User: The target is an NlpC/P60 domain-containing protein from Mycobacteriaceae.

Target sequence: MAPEAPGGGGGGAATAVQAALTQVGTPYVWGGAAPGGFDCSGLVMWAFHQAGINLPHSSQAQANGGQPVALSDLQPGDVLTFYSDASHSGIYVGDGMMIHSSTYGQPVRVVPMTSSGPIHNARRY

Starting nanobody, numbered sequentially rather than by an antibody scheme: QVQLVESGGGLVQVGGSLRLSCVVSGSVGRLLLMGWYRQAPGKRREMVADIYFTGSTKYAGSVKGRFTISRDNAKKTSYLQMNNVKPEDTGVYYCRLISSRAYWGQGTQVTVSS

Here is the predicted structure of the unmutated complex.
């Protein structure tokens, strides 16, 4: 029995996660927002755009949109932001893991959500 | 070390069937995406089929309706069932795994004879 989509971001969230997964291995590129090179918020923006959801190319702006989500309630597709200034973002993929494009020399990877520093917040789009 | 080992390639007649397998060995995290790509001589490597941890699948248009991807999580294996093969299906078939990183197999040759 298939569950009904959870409030906010059901089918769109799954599409975003799937799209992001196809990009594992892509290099970090400052200002990048397309296959071939991504910065942190560029990967998030591009992934959600594949689901028809338009997010800004700014991790700070990504931290302020959608619906707030408690860290105990994370679902795949929730957007995580990091540091007090929300200067980094990624996409939660389940089991305490996220996908992100972190910095120069580090390709897009799936990593523990705790590996990027203090979590700022989580948002569901 | 993580290794992806393809098997099941070989010679197949036009209209025939072939089943490829890809076994993941070694310590790897969650199997988030398992896929098959192919490369014909002188051409770029192209996606053939993907299967996600959710069971959702995607196919290249050229193989849709003829090829089926499946996975067995307990055996850490993906399968590509190739039916009604055509000469343009000839090439080296590579399995791909997305876990924390991307991994590729060494490839297995499929040759479709007329």
């Amino acid at each position: 029995m298939a569950p009904e989509a959870p409030g906010g971001g059901g089918g769109g969230a799954a599409t975003a996660v799937q799209a992001a997964l196809t990009q594992v291995g892509t290099p970090y590129v400052w200002g990048g927002a397309a296959p071939g090179g991504f910065d942190c918020s560029g990967l998030v923006m591009w992934a959600f755009h594949q689901a028809g959801i338009n997010l800004p190319h700014s991790s700070q702006a990504q931290a302020n949109g959608g619906q707030p989500v408690a860290l105990s309630d994370l679902q795949p597709g929730d957007v995580l932001t990091f540091y007090s200034d929300a200067s980094h973002s990624g996409i939660y993929v389940g089991d305490g893991m996220m996908i992100h494009s972190s910095t120069y020399g580090q390709p897009v990877r799936v990593v523990p959500m705790t590996s990027s520093g203090p979590i700022h917040n989580a948002r569901r789009y | 070390q993580v290794q992806l080992v393809e098997s099941g390639g070989g010679l197949v007649q036009v209209g025939g069937s072939l089943r490829l397998s890809c076994v993941v060995s070694g310590s790897v995290g969650r199997l988030l995406l398992m896929g098959w790509y192919r490369q014909a001589p002188g051409k770029r490597r192209e996606m053939v089929a993907d299967i996600y941890f959710t069971g959702s699948t995607k196919y290249a248009g050229s193989v849709k309706g003829r090829f089926t991807i499946s996975r067995d999580n307990a055996k850490k294996t993906s399968y590509l069932q190739m039916n009604n093969v055509k000469p343009e299906d000839t090439g080296v078939y590579y399995c791909r795994l997305i876990s924390s990183r991307a991994y590729w197999g060494q490839g297995t040759q499929v040759t479709v004879s007329s």

Model: Every structure and outcome here is a computer prediction, with nothing measured in a lab.

User: What happens if the binder's Ser100, in CDR3, is changed to Val?

Model: Ser100 to Val is computed to be highly unfavorable. In the starting design, Ser100 forms a backbone-to-backbone hydrogen bond with Val110, on a strand of the target. The mutant has no reliable docked position. Valine has the same backbone groups, so the likely problem is its branched side chain, which may crowd a spot where the two chains must come close.

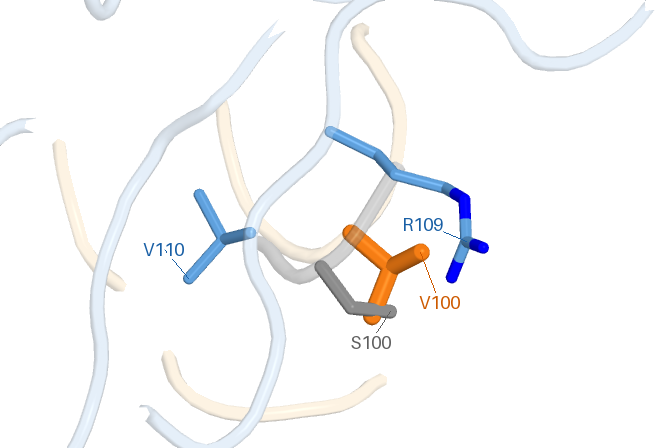
Ser100 to Val near the target's Arg109 and Val110, with the old side chain gray, the new one orange and target residues blue. Each close-up shows one of several predicted models, with close polar atoms joined by dashes; some don't hold up in repeat predictions, and the text doesn't count them.

User: How about Leu32 to Ile, in CDR1?

Model: It falls far behind the starting design in the prediction. Leu32 rests against the target's Leu21 and Val110, spanning a helix and a strand. With isoleucine, the model cannot place the binder with confidence. The two side chains are equal in size and both hydrophobic, but isoleucine branches nearer the backbone, which suggests that shape matters on this patch.

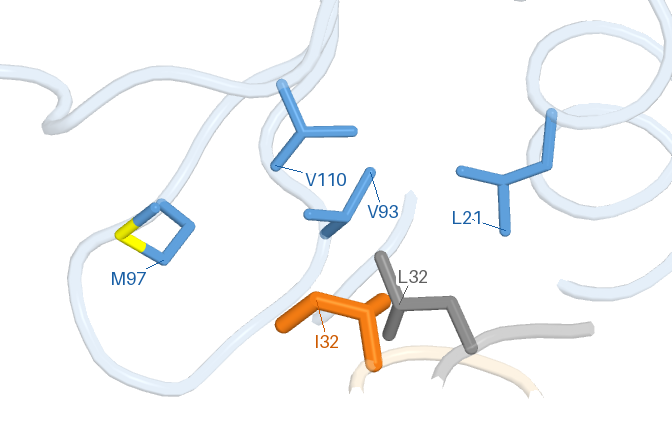
Leu32 to Ile, with the target's Leu21, Val93, Met97 and Val110.

User: And Ala102 to Val, in CDR3?

Model: This mutant underperforms badly in silico. The methyl group of Ala102 lies against Val24, in a target loop, and the swap leaves no dependable model of the complex. A larger hydrophobic group can help where there is a gap to fill, but alanine may already take up the available room.

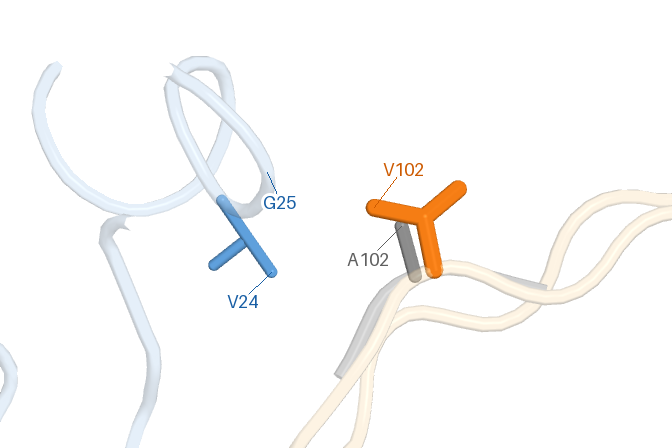
Ala102 to Val beside the target's Val24 and Gly25.

User: What does Ser56 to Val do in CDR2?

Model: It is predicted to weaken binding sharply. Ser56 only grazes the target's Gln18, yet the valine mutant has no convincing binding position. So light a contact does not explain so large a loss. A small polar residue may suit the neighboring glutamine, or the shape of CDR2 itself.

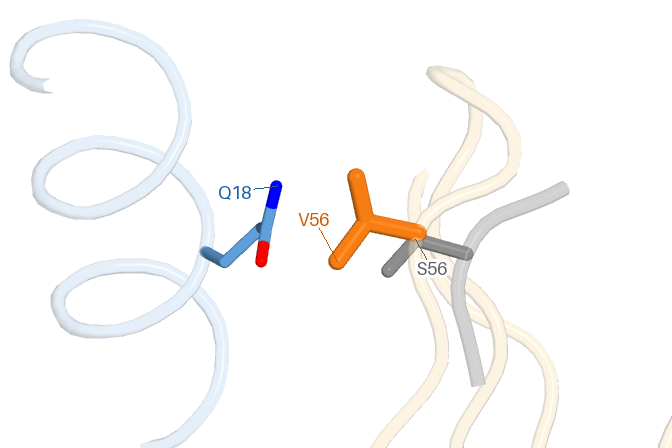
Ser56 to Val, shown with the target's Gln18.

User: Back in CDR3, how does Ser100 to Leu fare?

Model: It comes out far behind in the prediction, and the starting design remains the incumbent. Where serine has its backbone bond to the target's Val110, leucine gives no trustworthy arrangement of the two proteins. Since valine and leucine branch at different points, bulk or hydrophobicity is a likelier cause than branching alone.

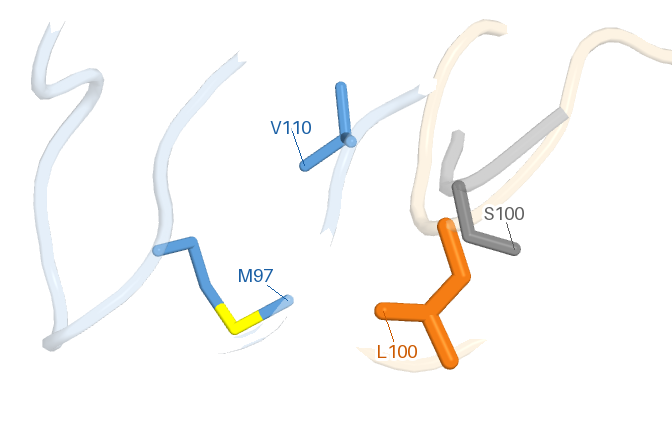
Ser100 to Leu near the target's Met97 and Val110.

User: What about Arg30 to Ile, in CDR1?

Model: The swap is computed to be strongly unfavorable. Arg30 makes a salt bridge with Asp95, in a target loop. Isoleucine has neither the charge nor the reach for that pairing, and the binder's placement becomes uncertain. The salt bridge may be one of the anchors that set its orientation.

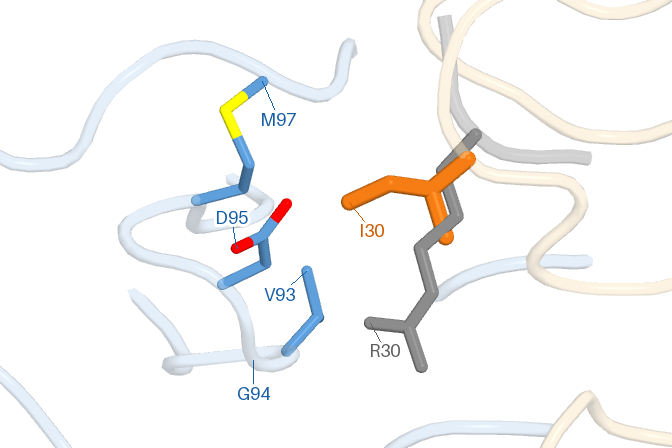
Arg30 to Ile, with the target's Val93, Gly94, Asp95 and Met97.

User: How does Arg101 to Glu, in CDR3, compare?

Model: It outperforms the starting design in silico. Arg101 lies against the target's Arg109, putting two positive charges close together. Glu101 keeps that side-chain contact and forms a salt bridge with Arg109. Replacing repulsion with attraction is the natural reading of the gain. This mutant becomes the incumbent, and Glu101 is carried forward.

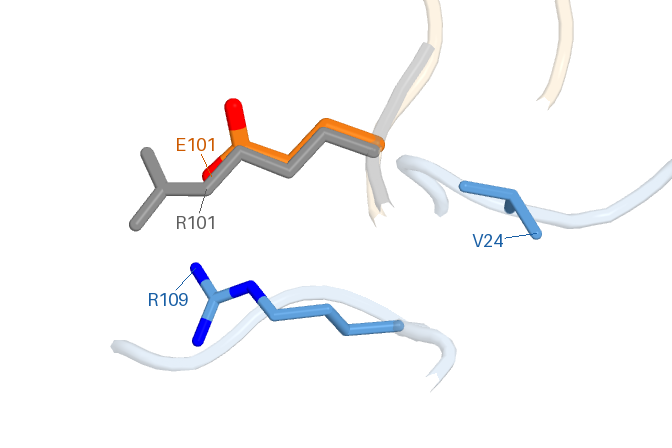
Arg101 to Glu, with the target's Val24 and Arg109.

User: What is the effect of Tyr52 to Thr, in CDR2?

Model: It comes out about level with the incumbent in the prediction. Threonine leans on the target's Gln18, as tyrosine does, but contacts shift elsewhere. The binder's Asp50 now touches Gln18 and hydrogen bonds to it, and its Leu33 gains contact with the target's Leu21. Meanwhile, Ser100 loses its backbone bond to the target's Val110, and Glu101 loses its salt bridge to Arg109. Gains along the helix appear to offset losses along the strand. The swap is not kept.

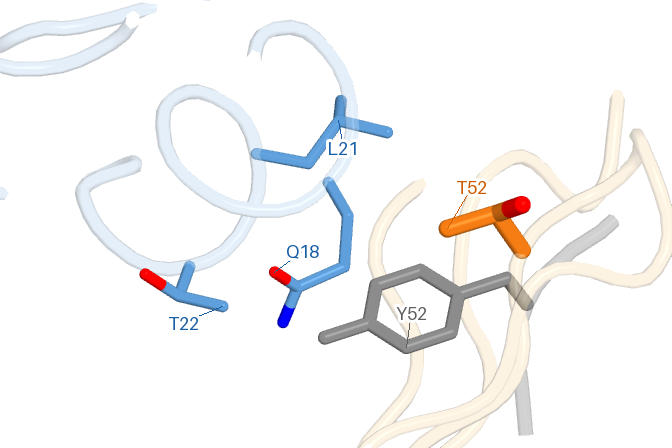
Tyr52 to Thr beside the target's Gln18, Leu21 and Thr22.

User: What if Ser100 is changed to Asp?

Model: Ser100 to Asp underperforms the incumbent in silico. The backbone bond to the target's Val110 disappears, and aspartate only brushes Val24, Arg109 and Val110. Despite its negative charge, it forms no salt bridge with Arg109. All three replacements at this position are larger than serine, so limited space is a reasonable inference, even for a polar side chain.

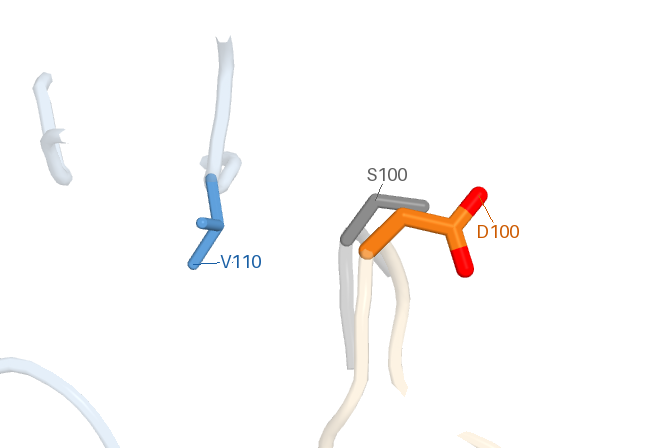
Ser100 to Asp next to the target's Val110.

User: And Tyr52 to Phe?

Model: This swap is predicted to strengthen binding. Tyr52 sits against the target's Gln18, while Phe52 contacts both Gln18 and Leu21, about one turn along the helix. Without the hydroxyl, the ring can presumably settle closer to the hydrophobic leucine. That also fits the threonine result, since threonine is short and polar and does not pick up Leu21. Phe52 joins Glu101 in the new incumbent.

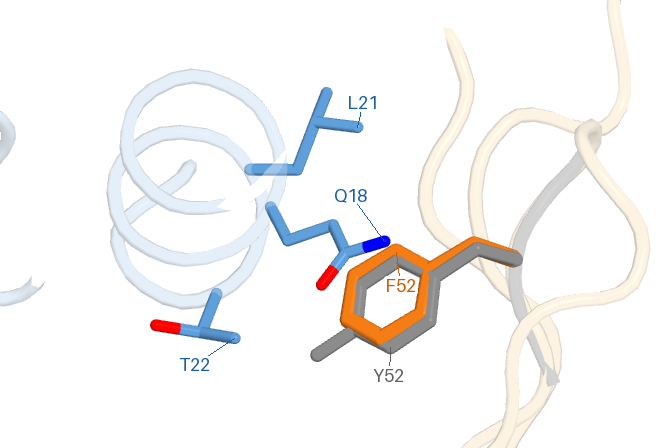
Tyr52 to Phe, with the target's Gln18, Leu21 and Thr22.

User: In CDR1, how does Leu33 to Tyr turn out?

Model: It underperforms by a wide margin in silico. In the incumbent, Leu33 nestles against Leu21 and Thr22 on the target helix. With tyrosine, no well-defined complex emerges. A long, rigid ring with a polar tip probably fits poorly where a compact hydrophobic side chain sits.

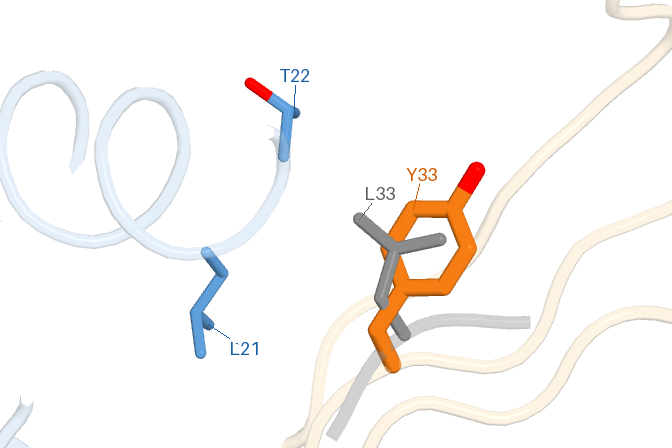
Leu33 to Tyr near the target's Leu21 and Thr22.

User: What about Ile98 to Leu, in CDR3?

Model: The mutant is computed to be very unfavorable. Ile98 presses against the target's Val24, and with leucine the model finds no position it can trust. Hydrophobicity hardly changes, so geometry is the likelier cause. Isoleucine branches at its first side-chain carbon, whereas leucine carries its bulk farther out, where it may disturb the fit.

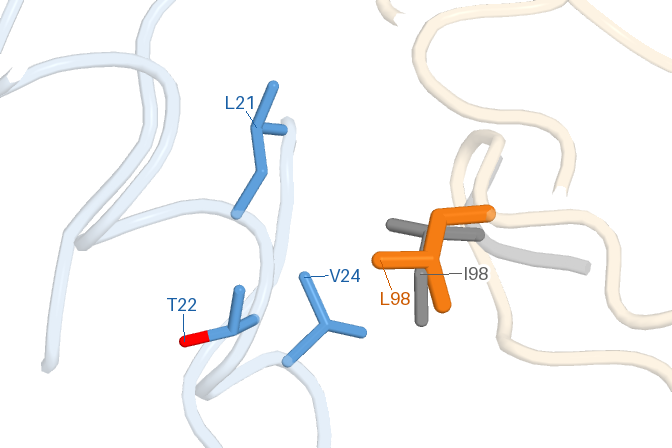
Ile98 to Leu, with the target's Leu21, Val24 and Thr22.

User: What does Lys58 to Pro do, at the end of CDR2?

Model: It is computed to be roughly neutral. Lys58 makes only a glancing contact with the target's Gln18, and proline has no consistent contact with the target. The position seems peripheral enough to tolerate both a lost charge and a stiffer backbone. The incumbent keeps its lysine.

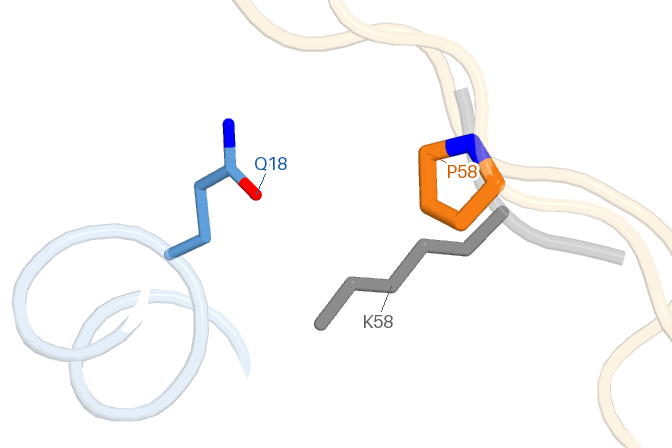
Lys58 to Pro, shown with the target's Gln18.

User: How does Ser99 to Glu, in CDR3, fare?

Model: It comes out behind in the prediction. Ser99 just skims the target's Val110, and glutamate skims Val24 and Val110 without gaining a charged partner. These faint contacts do not settle the cause. One possibility is that a charge near two hydrophobic residues costs some hydration and earns nothing back.

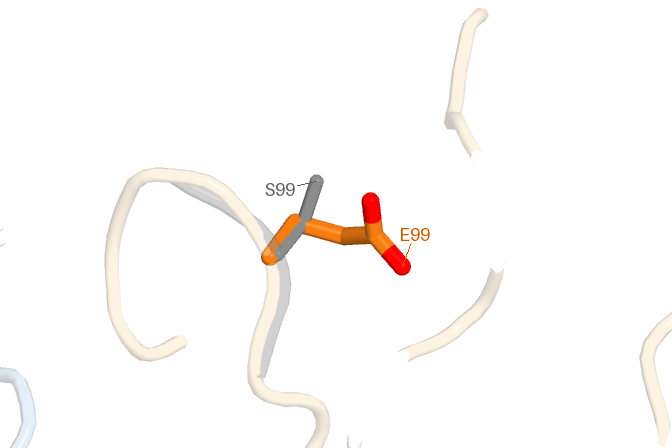
Ser99 to Glu, with no target residue near enough to be drawn.

User: What happens with Arg30 to Tyr?

Model: It is predicted to weaken binding greatly. In the incumbent, Arg30 lies against the target's Asp95 and forms a salt bridge with it. Tyrosine gives up both interactions and rests on the target's Met97 instead. Together with the isoleucine result, this suggests that an uncharged side chain cannot make up for the lost ion pair, even when it finds another surface to touch.

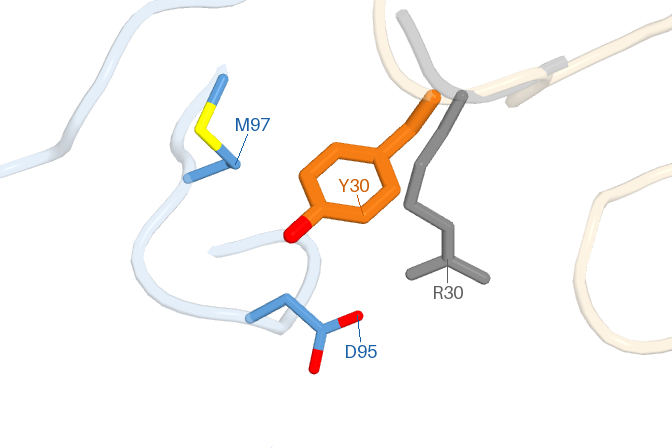
Arg30 to Tyr, with the target's Asp95 and Met97.

User: And Leu33 to Glu?

Model: This one comes out far behind the incumbent in the prediction. Leucine covers the target's Leu21 and Thr22, whereas the glutamate mutant cannot be docked with any certainty. Burying a carboxylate against that uncharged surface would be costly. Tyrosine and glutamate both bring extra length and polarity, so the site appears to prefer a medium-sized, nonpolar side chain.

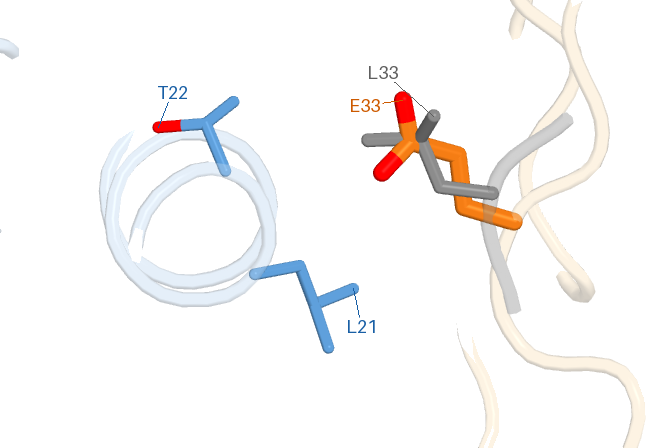
Leu33 to Glu beside the target's Leu21 and Thr22.

User: What about Ile98 to Val?

Model: It is computed to be favorable. Val98 keeps isoleucine's contact with the target's Val24. Nearby, the binder's Arg96 gains a hydrogen bond to the backbone of Val24, while Ser100 loses one hydrogen bond to the backbone of the target's Val110, though their backbone-to-backbone bond is present in the new model. Valine retains the early branch that leucine lacks and is one carbon smaller, which may let CDR3 sit closer to the target loop. Val98 is kept.

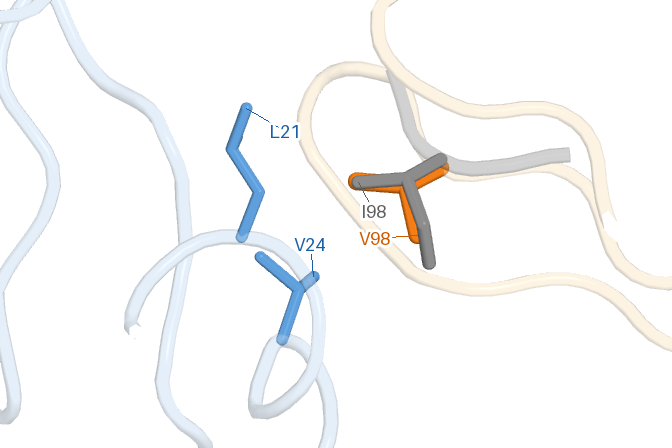
Ile98 to Val near the target's Leu21 and Val24.

User: Which design is best overall?

Model: It is the one combining Arg101 to Glu, Tyr52 to Phe and Ile98 to Val. It far outperforms the starting design in silico, although its predicted interface is only moderately confident.

Final sequence: QVQLVESGGGLVQVGGSLRLSCVVSGSVGRLLLMGWYRQAPGKRREMVADIFFTGSTKYAGSVKGRFTISRDNAKKTSYLQMNNVKPEDTGVYYCRLVSSEAYWGQGTQVTVSS

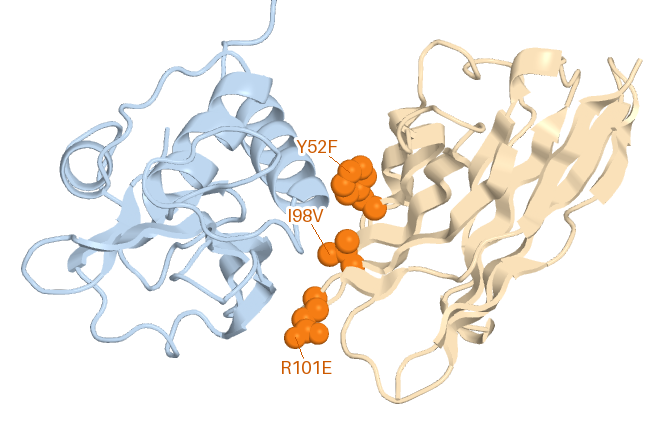
The final complex, with the target pale blue, the binder pale orange and the side chains that differ from the start as orange spheres.

User: What does this target want from a binder?

Model: The predictions favor a close hydrophobic fit around the target's Leu21, Val24 and Val110. The binder's Leu32, Leu33, Phe52 and Phe53 all gather on Leu21, with Leu32 also reaching Val110, and Leu33 and Phe52 reaching Thr22. Leucine is preferred to the alternatives tried at 32 and 33, and a nonpolar ring at 52. Against Val24, compact side chains do best, with valine at 98 and alanine at 102.

Around that patch, the predictions favor complementary charges: arginine at 30 for the target's Asp95, and glutamate at 101 for its Arg109. The final model shows Glu101 touching Arg109 without a clear salt bridge, so removing the repulsion may matter as much as forming the pair.

Hydrogen bonds complete the modelled interface. The binder's Ser100 pairs with the backbone of Val110, its Ser56 bonds to Gln18, and its Arg96 bonds to the backbone of Thr22 and Val24. Arg96 and Phe53 are never swapped, so their importance is inferred from contacts alone.

The predictions argue against larger side chains at 56, 99, 100 and 102, long polar ones at 33, an uncharged residue at 30 and a positive charge facing Arg109. They also warn against treating leucine and isoleucine as interchangeable, since that exchange is computed to be very costly at both 32 and 98.